# A nanobody against a Naasia N-acetyltransferase

The starting design was a 113-residue nanobody (VHH) whose position on its target, an N-acetyltransferase from Naasia, could not be modelled with confidence. All structures and effects on binding described here were computed, not measured.

Target sequence (possibly a single domain): MTDTTAHDTTAHDSTSNAAAGVPADSTVRFDADTNRYIIELGGAYAGFSQVVLRNDQVVFIHTVIDEKFEGHGLGSRLIKAALEDVRDKGKRIVAVCPFVTAYLTKHPEWASLRDRPTSELLSSLVG

Starting binder: DVQLQASGGGSVQAGGSLRLSCVASQNIRFFLKVGWYRQVPGSQRERVALIFEDLTVYAGSVEGRFTISRDNAKNSIYLQMNNLKPEDSAVYYCRALLLRDYWGQGTQVTVSS

Predicted complex (target, then binder):
Amino acid sequence: MTDTTAHDTTAHDSTSNAAAGVPADSTVRFDADTNRYIIELGGAYAGFSQVVLRNDQVVFIHTVIDEKFEGHGLGSRLIKAALEDVRDKGKRIVAVCPFVTAYLTKHPEWASLRDRPTSELLSSLVG
Amino acid sequence: DVQLQASGGGSVQAGGSLRLSCVASQNIRFFLKVGWYRQVPGSQRERVALIFEDLTVYAGSVEGRFTISRDNAKNSIYLQMNNLKPEDSAVYYCRALLLRDYWGQGTQVTVSS
Repeated sequence: MTDTTAHDTTAHDSTSNAAAGVPADSTVRFDADTNRYIIELGGAYAGFSQVVLRNDQVVFIHTVIDEKFEGHGLGSRLIKAALEDVRDKGKRIVAVCPFVTAYLTKHPEWASLRDRPTSELLSSLVG
Repeated sequence: DVQLQASGGGSVQAGGSLRLSCVASQNIRFFLKVGWYRQVPGSQRERVALIFEDLTVYAGSVEGRFTISRDNAKNSIYLQMNNLKPEDSAVYYCRALLLRDYWGQGTQVTVSS
């Protein structure tokens, strides 16, 4: 059932309001026990973005959308909601995982909140 | 629970090559880190190579000779070992970190002079 909505061409951001079809009901929440932003679709766990919290930075280290839920724009929705939460908390953004890095490249409005990962940070994440 | 099955070890002459494989029982896209470690009897297990997202880290003694890779479609992690030396002889263990560490049972690599 993936990619039926013409893969980002028909029900994209311009018409998010559900009408008569099979609506996507996605929600994003932060789980402090695992330090993950979690996206659910219709109550089902669809994916996550894992972070490390450092002083005033939220470091995005790993992002996964379950294969069953790919093709519905859920990754972008997850990251958008997560970055809005980071901004609302007065924090800065560090992108280590490729998904968030790609998202920030396409969405330059976040540039003023973005920090580069330092070599020291990367070393600590590897261990 | 996650099971990791390591294979591909064996005996080779110095200067030879081997490719180790590690097959996971779960989708490896969910793992935060995947890697290879090695141990000789009486020594601590040492990190050989590790993948963390797009970052790859190698022990200095193997850099330029070993290459770690992952194939998400096959749930597999590989270690290509080139220009092998006798000091590379060890049991090699694959590692995967989800919410906790999981280890393979090891595969023996023996490099003769």

Residues are numbered sequentially along each chain, not by an antibody scheme. Each mutant was built on and compared with the template, the best design up to that point. Changes were always in the binder.

## The binder's CDR loops

The first mutant, with tyrosine in place of Arg29 in CDR1 and glycine in place of Phe52 in CDR2, was expected to reduce affinity. One loop lost a charge and the other an aromatic ring, but neither design had a reliable pose from which to read a cause.

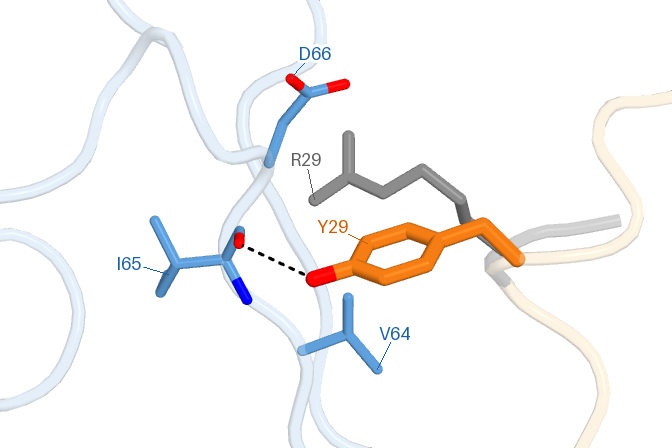
Tyrosine in place of Arg29 near target Val64, Ile65 and Asp66, with the old binder laid onto the new pose (old side chain gray, new orange, target residues blue). Dashes in these pictures mark polar contacts in a single prediction; the text goes by what most predictions agree on, which may be fewer bonds.

Glycine in place of Arg29, together with aspartate in place of Val57 in CDR2, was also expected to reduce affinity. The binder's position remained uncertain, leaving the result unexplained.

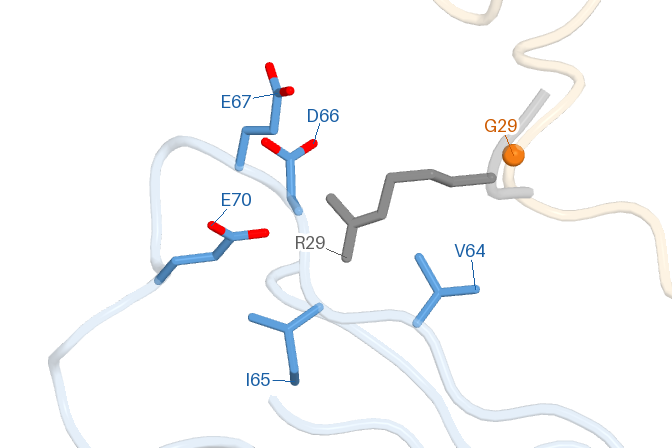
Glycine in place of Arg29, with target residues Val64 to Glu67 and Glu70.

A drop in affinity was predicted for glutamine in place of Phe30 in CDR1 with arginine in place of Leu98 in CDR3. Both changes made hydrophobic positions polar, and there was still no dependable pose.

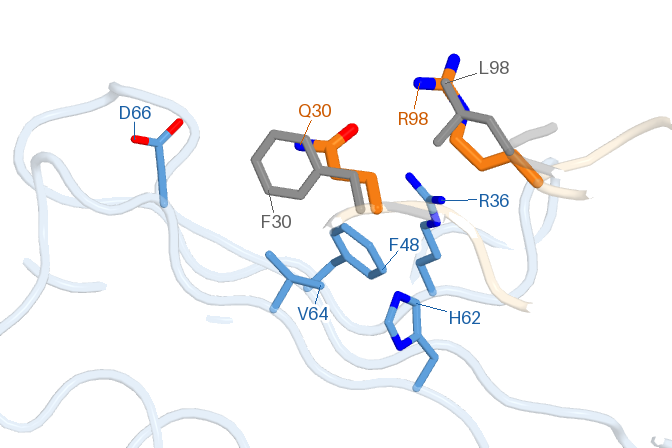
Glutamine in place of Phe30 and arginine in place of Leu98, with target Arg36, Phe48, His62, Val64 and Asp66.

Glycine in place of Leu98, on its own, was expected to enhance affinity greatly. The binder now took up a defined position, although Gly98 itself made no lasting contact with the target. Less bulk or more backbone freedom may have let CDR3 adopt a better shape. This mutant became the template.

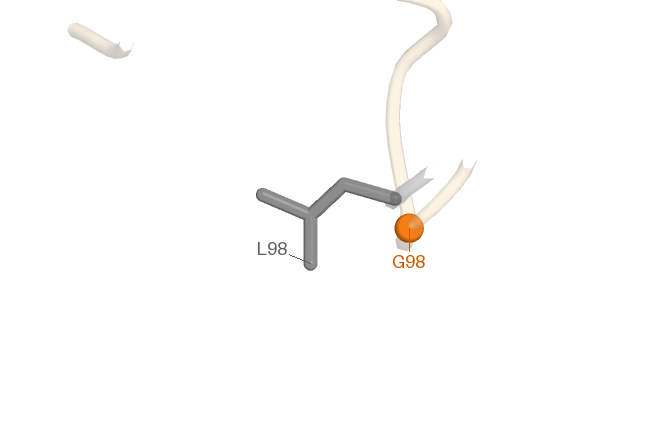
Glycine in place of Leu98, with no target residue near enough to draw.

## CDR1 and the target's strands

With threonine in place of Ile28, affinity was expected to fall sharply. Neither side chain consistently touched the target, but binder Glu53 lost its packing against target Pro98. The effect was probably indirect, perhaps because isoleucine supported the shape of CDR1.

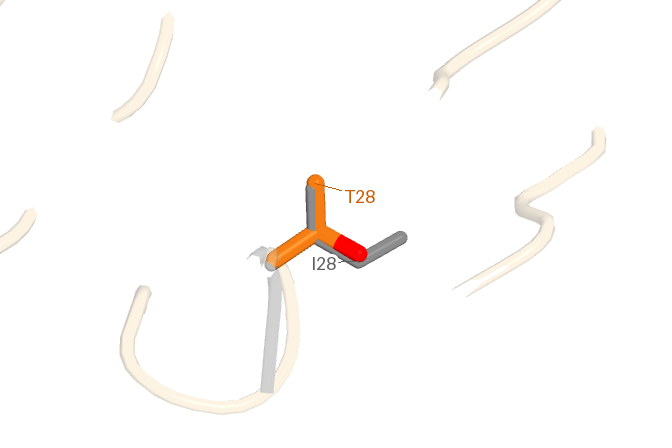
Threonine in place of Ile28, with no target residue within drawing range.

Isoleucine in place of Leu32 and leucine in place of Val34, both in CDR1, were together expected to enhance affinity. Leu32 had rested on the target's strand residues Ile61 and His62, and Ile32, branched closer to the backbone, reached Gln50 as well. Position 34 had no regular contact before or after. A better fit at 32 was plausible, but the changes were not tested separately. Both entered the template.

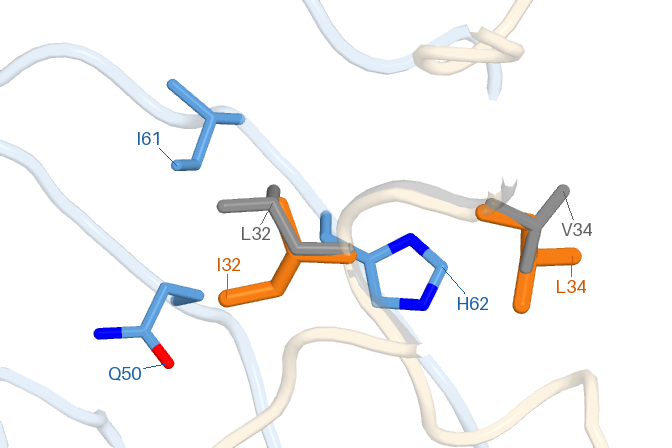
Isoleucine in place of Leu32 and leucine in place of Val34, with target Gln50, Ile61 and His62.

The next mutant had glutamate in place of Ile32 and tryptophan in place of Lys33, and its expected affinity was much lower. The pose became uncertain again. Lys33 had lain against target Val126 and hydrogen-bonded to the backbone of Leu125 and Val126, a job poorly suited to a rigid indole. A charge beside target Ile61 could also have been costly.

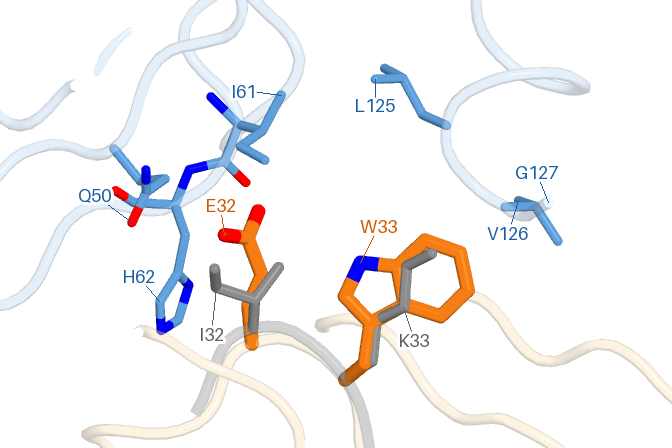
Glutamate in place of Ile32 and tryptophan in place of Lys33, laid onto the earlier pose, with target Gln50, Ile61, His62 and Leu125 to Gly127.

## The hydrophobic patch and the sheet face

Proline in place of Phe52 was expected to reduce affinity severely. The phenyl ring had covered a hydrophobic patch formed by target Ile61, Val96 and Leu125, and the mutant could not be placed reliably. Proline probably fell short of this patch and may also have distorted CDR2.

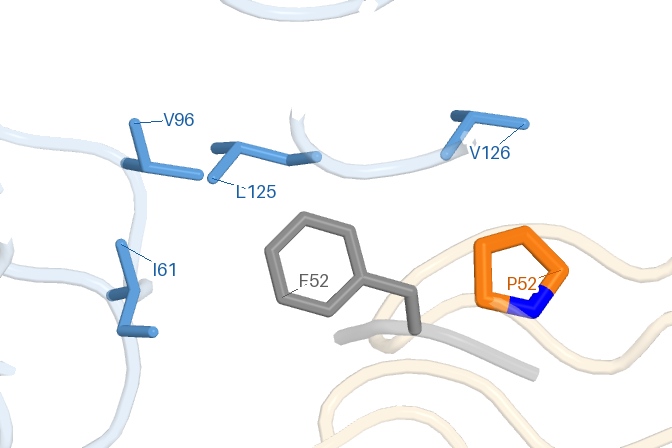
Proline in place of Phe52, with target Ile61, Val96, Leu125 and Val126.

A large loss of affinity was predicted for tryptophan in place of Leu99 in CDR3. Leucine had packed against target Thr34 and Arg36, whereas tryptophan only grazed them. The larger ring apparently could not settle into the same space.

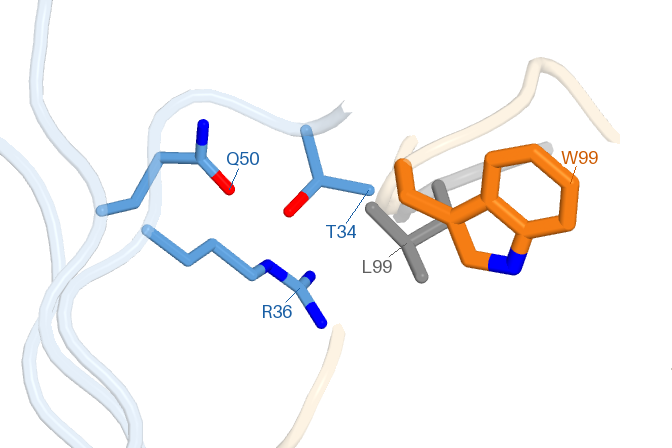
Tryptophan in place of Leu99, with target Thr34, Arg36 and Gln50.

Combining tryptophan in place of Phe30 with glutamate in place of Leu97 in CDR3 was expected to enhance affinity. Phe30 had touched target Val64 and Asp66, and Trp30 extended this contact to the aromatic strand residues Tyr45 and Phe48. Neither residue at 97 engaged the target steadily. The broader ring offered a likely explanation, though glutamate may have contributed. Both changes were carried into the template.

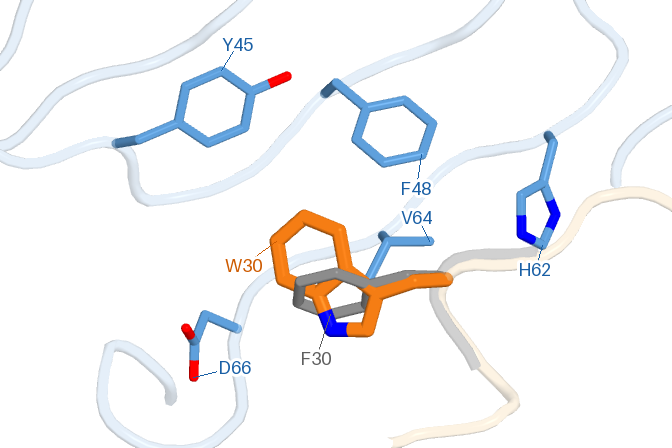
Tryptophan in place of Phe30, with target Tyr45, Phe48, His62, Val64 and Asp66.

Expected affinity declined with leucine in place of Phe52 and phenylalanine in place of Leu99. Leu52 kept target Ile61 but missed Val96 and Leu125, while Phe99 left Thr34 and lay against Arg36, Tyr45 and Phe48. Binder Lys33 lost its hold on target Val126, and binder Glu53 its packing on His62. New contacts from binder Leu50 and Leu55 to target Val126, and from Leu55 to Leu122, seemingly did not compensate.

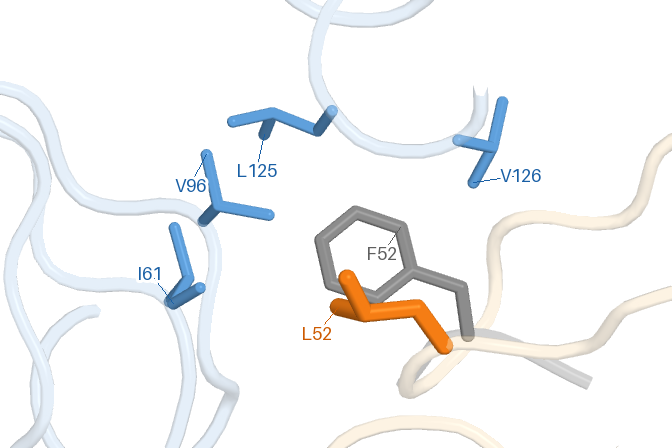
Leucine in place of Phe52, with target Ile61, Val96, Leu125 and Val126.

## Around the target's His62 and Pro98

Phenylalanine in place of Arg29 plus glutamine in place of Phe31 was expected to reduce affinity markedly. Both CDR1 positions kept their backbone hydrogen bonds to target His62. Phe29 packed on target Val64 but gave up arginine's salt bridges to Glu67 and Glu70 and its hydrogen bond to the Ile65 backbone. Binder Leu50 gained contact with target Val126. Either change could have caused the loss.

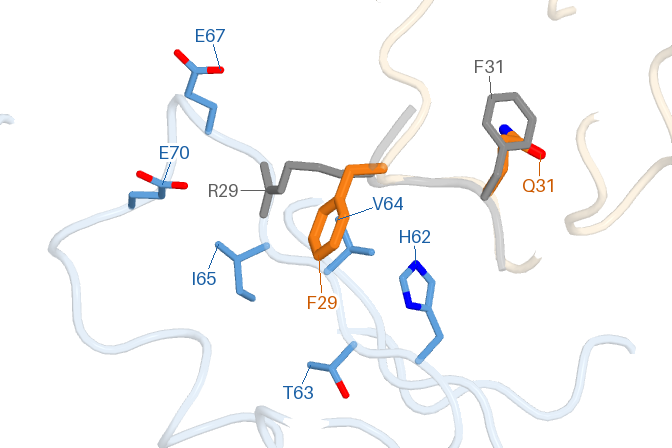
Phenylalanine in place of Arg29 and glutamine in place of Phe31, with target His62 to Ile65, Glu67 and Glu70.

The mutant with threonine in place of Phe31 and asparagine in place of Asp54 in CDR2 had a far lower expected affinity. Position 31 kept its backbone bond to target His62, and 54 still only brushed target Pro98. However, binder Lys33 let go of target Val126, which binder Leu50 now touched. The Phe31 ring may have braced CDR1 from within, although it was never changed alone.

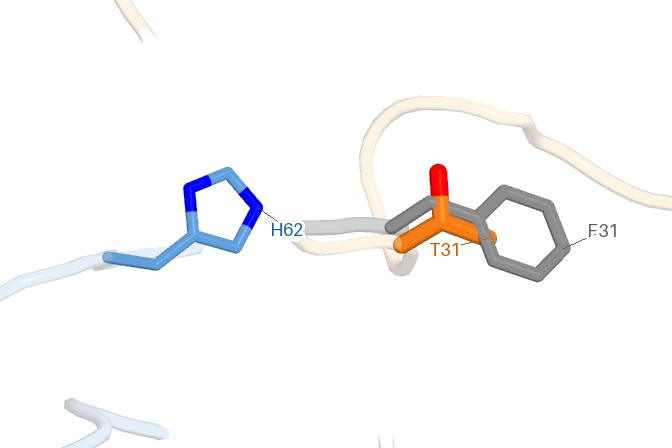
Threonine in place of Phe31, with target His62.

Asparagine in place of Ile32 was expected to leave affinity about the same, and the template was kept. Asn32 held on to target His62 but not Gln50 or Ile61, while binder Asp54 settled against target Pro98. The extra packing of isoleucine therefore seemed dispensable in this template.

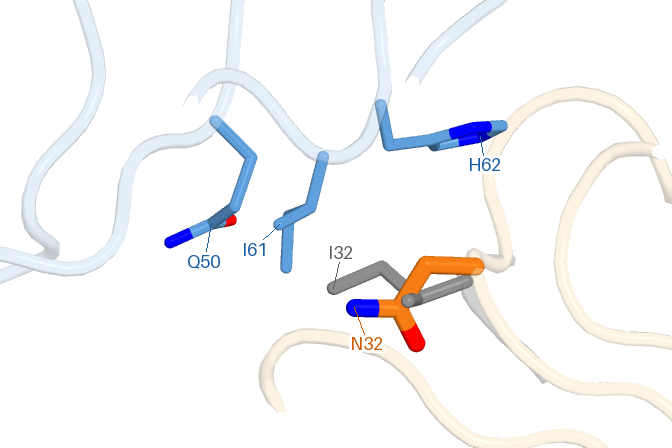
Asparagine in place of Ile32, with target Gln50, Ile61 and His62.

No appreciable shift in affinity was predicted for leucine in place of Asp54. Leucine packed against the ring of target Pro98, which aspartate had only skimmed, but this added hydrophobic contact apparently counted for little. Asp54 stayed in the template.

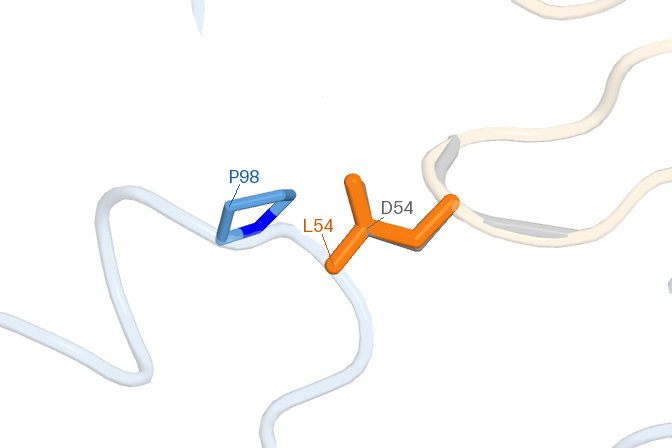
Leucine in place of Asp54, with target Pro98.

## Charged residues and the target's C-terminus

Asparagine in place of Arg29 and arginine in place of Lys33 were jointly expected to reduce affinity. Asn29 retained only the backbone bond to target His62. Arg33 bonded to the backbone of target Leu125 but lost Val126, which binder Leu50 picked up. Binder Ile32 also parted from target Ile61, and framework Arg47 from target Gly127. Despite the same charge, arginine's wider tip may have fitted the target's C-terminus less well than lysine's.

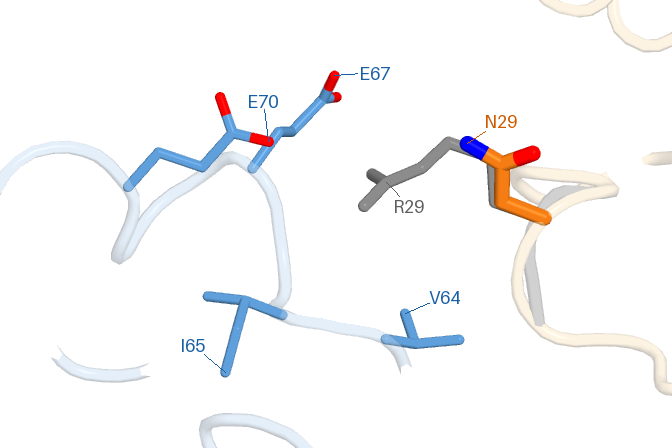
Asparagine in place of Arg29, with target Val64, Ile65, Glu67 and Glu70.

For phenylalanine in place of Leu55 in CDR2 with glutamate in place of Leu99, the expectation was reduced affinity. Position 55 traded a glancing contact with target Val126 for packing on Leu122. Glu99 stayed against target Thr34 and Arg36 and added a salt bridge to the arginine. These contacts did not explain the decline, though stripping water from a charged group can cost more than pairing it returns.

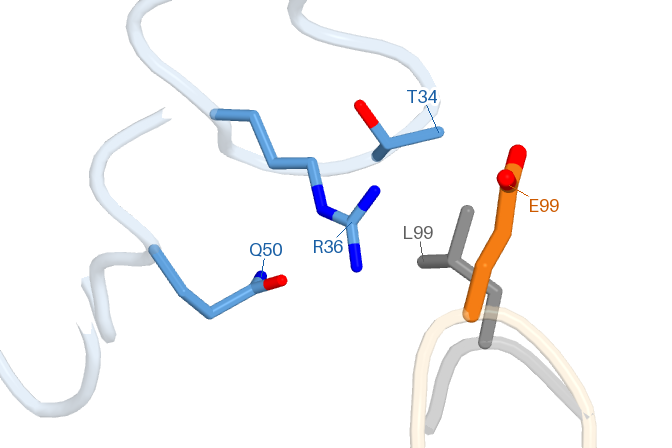
Glutamate in place of Leu99, with target Thr34, Arg36 and Gln50.

With threonine alone in place of Arg29, expected affinity was essentially unchanged, and the template stood. The backbone bond to target His62 survived, while the links to Ile65, Glu67 and Glu70 disappeared. Arginine's salt bridges thus seemed to add little, which cast suspicion on the accompanying changes at 31 and 33 in the earlier paired mutants.

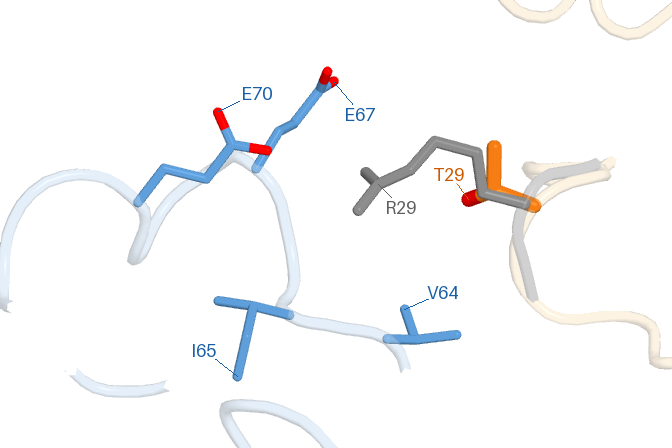
Threonine in place of Arg29, with target Val64, Ile65, Glu67 and Glu70.

Valine in place of Asp54 with arginine in place of Leu99 was expected to reduce affinity steeply. Val54, like aspartate, scarcely met target Pro98. Arg99 kept target Thr34 but lost Arg36, plausibly through repulsion between like charges. Since leucine had been tolerated at 54, position 99 was the likelier cause.

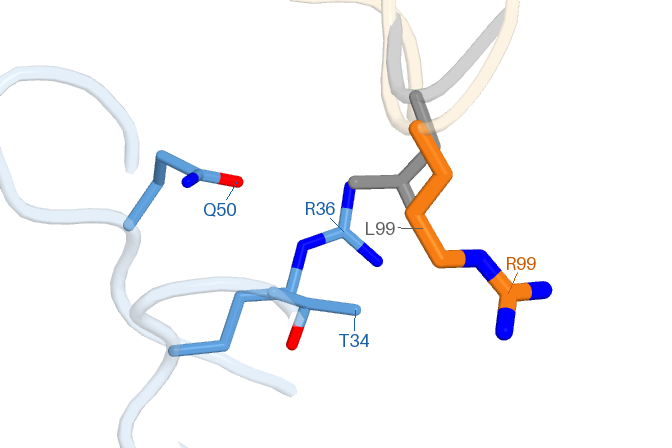
Arginine in place of Leu99, with target Thr34, Arg36 and Gln50.

## The resulting interface

The best design was the template carrying Trp30, Ile32, Leu34, Glu97 and Gly98. Its interface was confidently modelled, and its expected affinity was far above that of the starting design.

Final binder: DVQLQASGGGSVQAGGSLRLSCVASQNIRWFIKLGWYRQVPGSQRERVALIFEDLTVYAGSVEGRFTISRDNAKNSIYLQMNNLKPEDSAVYYCRAEGLRDYWGQGTQVTVSS

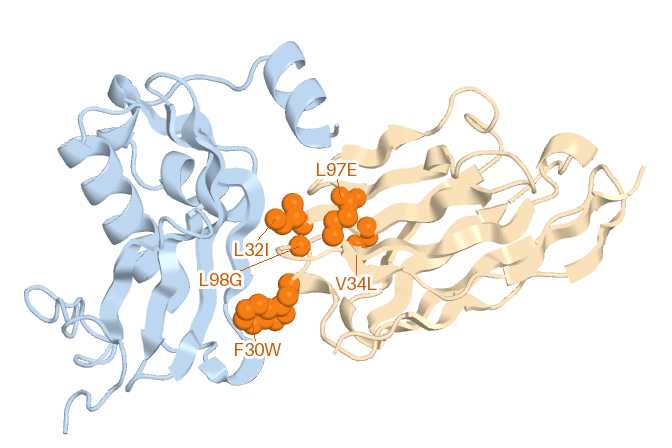
The whole final complex, with the target pale blue, the binder pale orange and the side chains that differ from the start as orange spheres.

The predictions favored a CDR1 whose backbone at 29 and 31 bonded to target His62, with a broad aromatic at 30 over target Tyr45, Phe48 and Val64. They favored phenylalanine at binder position 52 on the Ile61, Val96 and Leu125 patch, and leucine at 99 against Thr34 and Arg36. Binder Lys33 and Arg47 supplied hydrogen bonds to the target's C-terminal backbone. Binder Val57 on target Val126 and binder Glu53 between target Ile61, His62, Cys97 and Pro98 completed the interface, though neither was tested alone.

Away from direct contact, the predictions favored binder Gly98, Ile28 and probably Phe31, perhaps for loop shape. Threonine at 29, asparagine at 32 and leucine at 54 were tolerated, so extra contacts did not guarantee a gain. The changes to avoid were proline at 52, threonine at 28 and tryptophan at 99 and, on the weaker evidence of paired changes, a smaller side chain at 52, a charge at 99 or replacement of Lys33.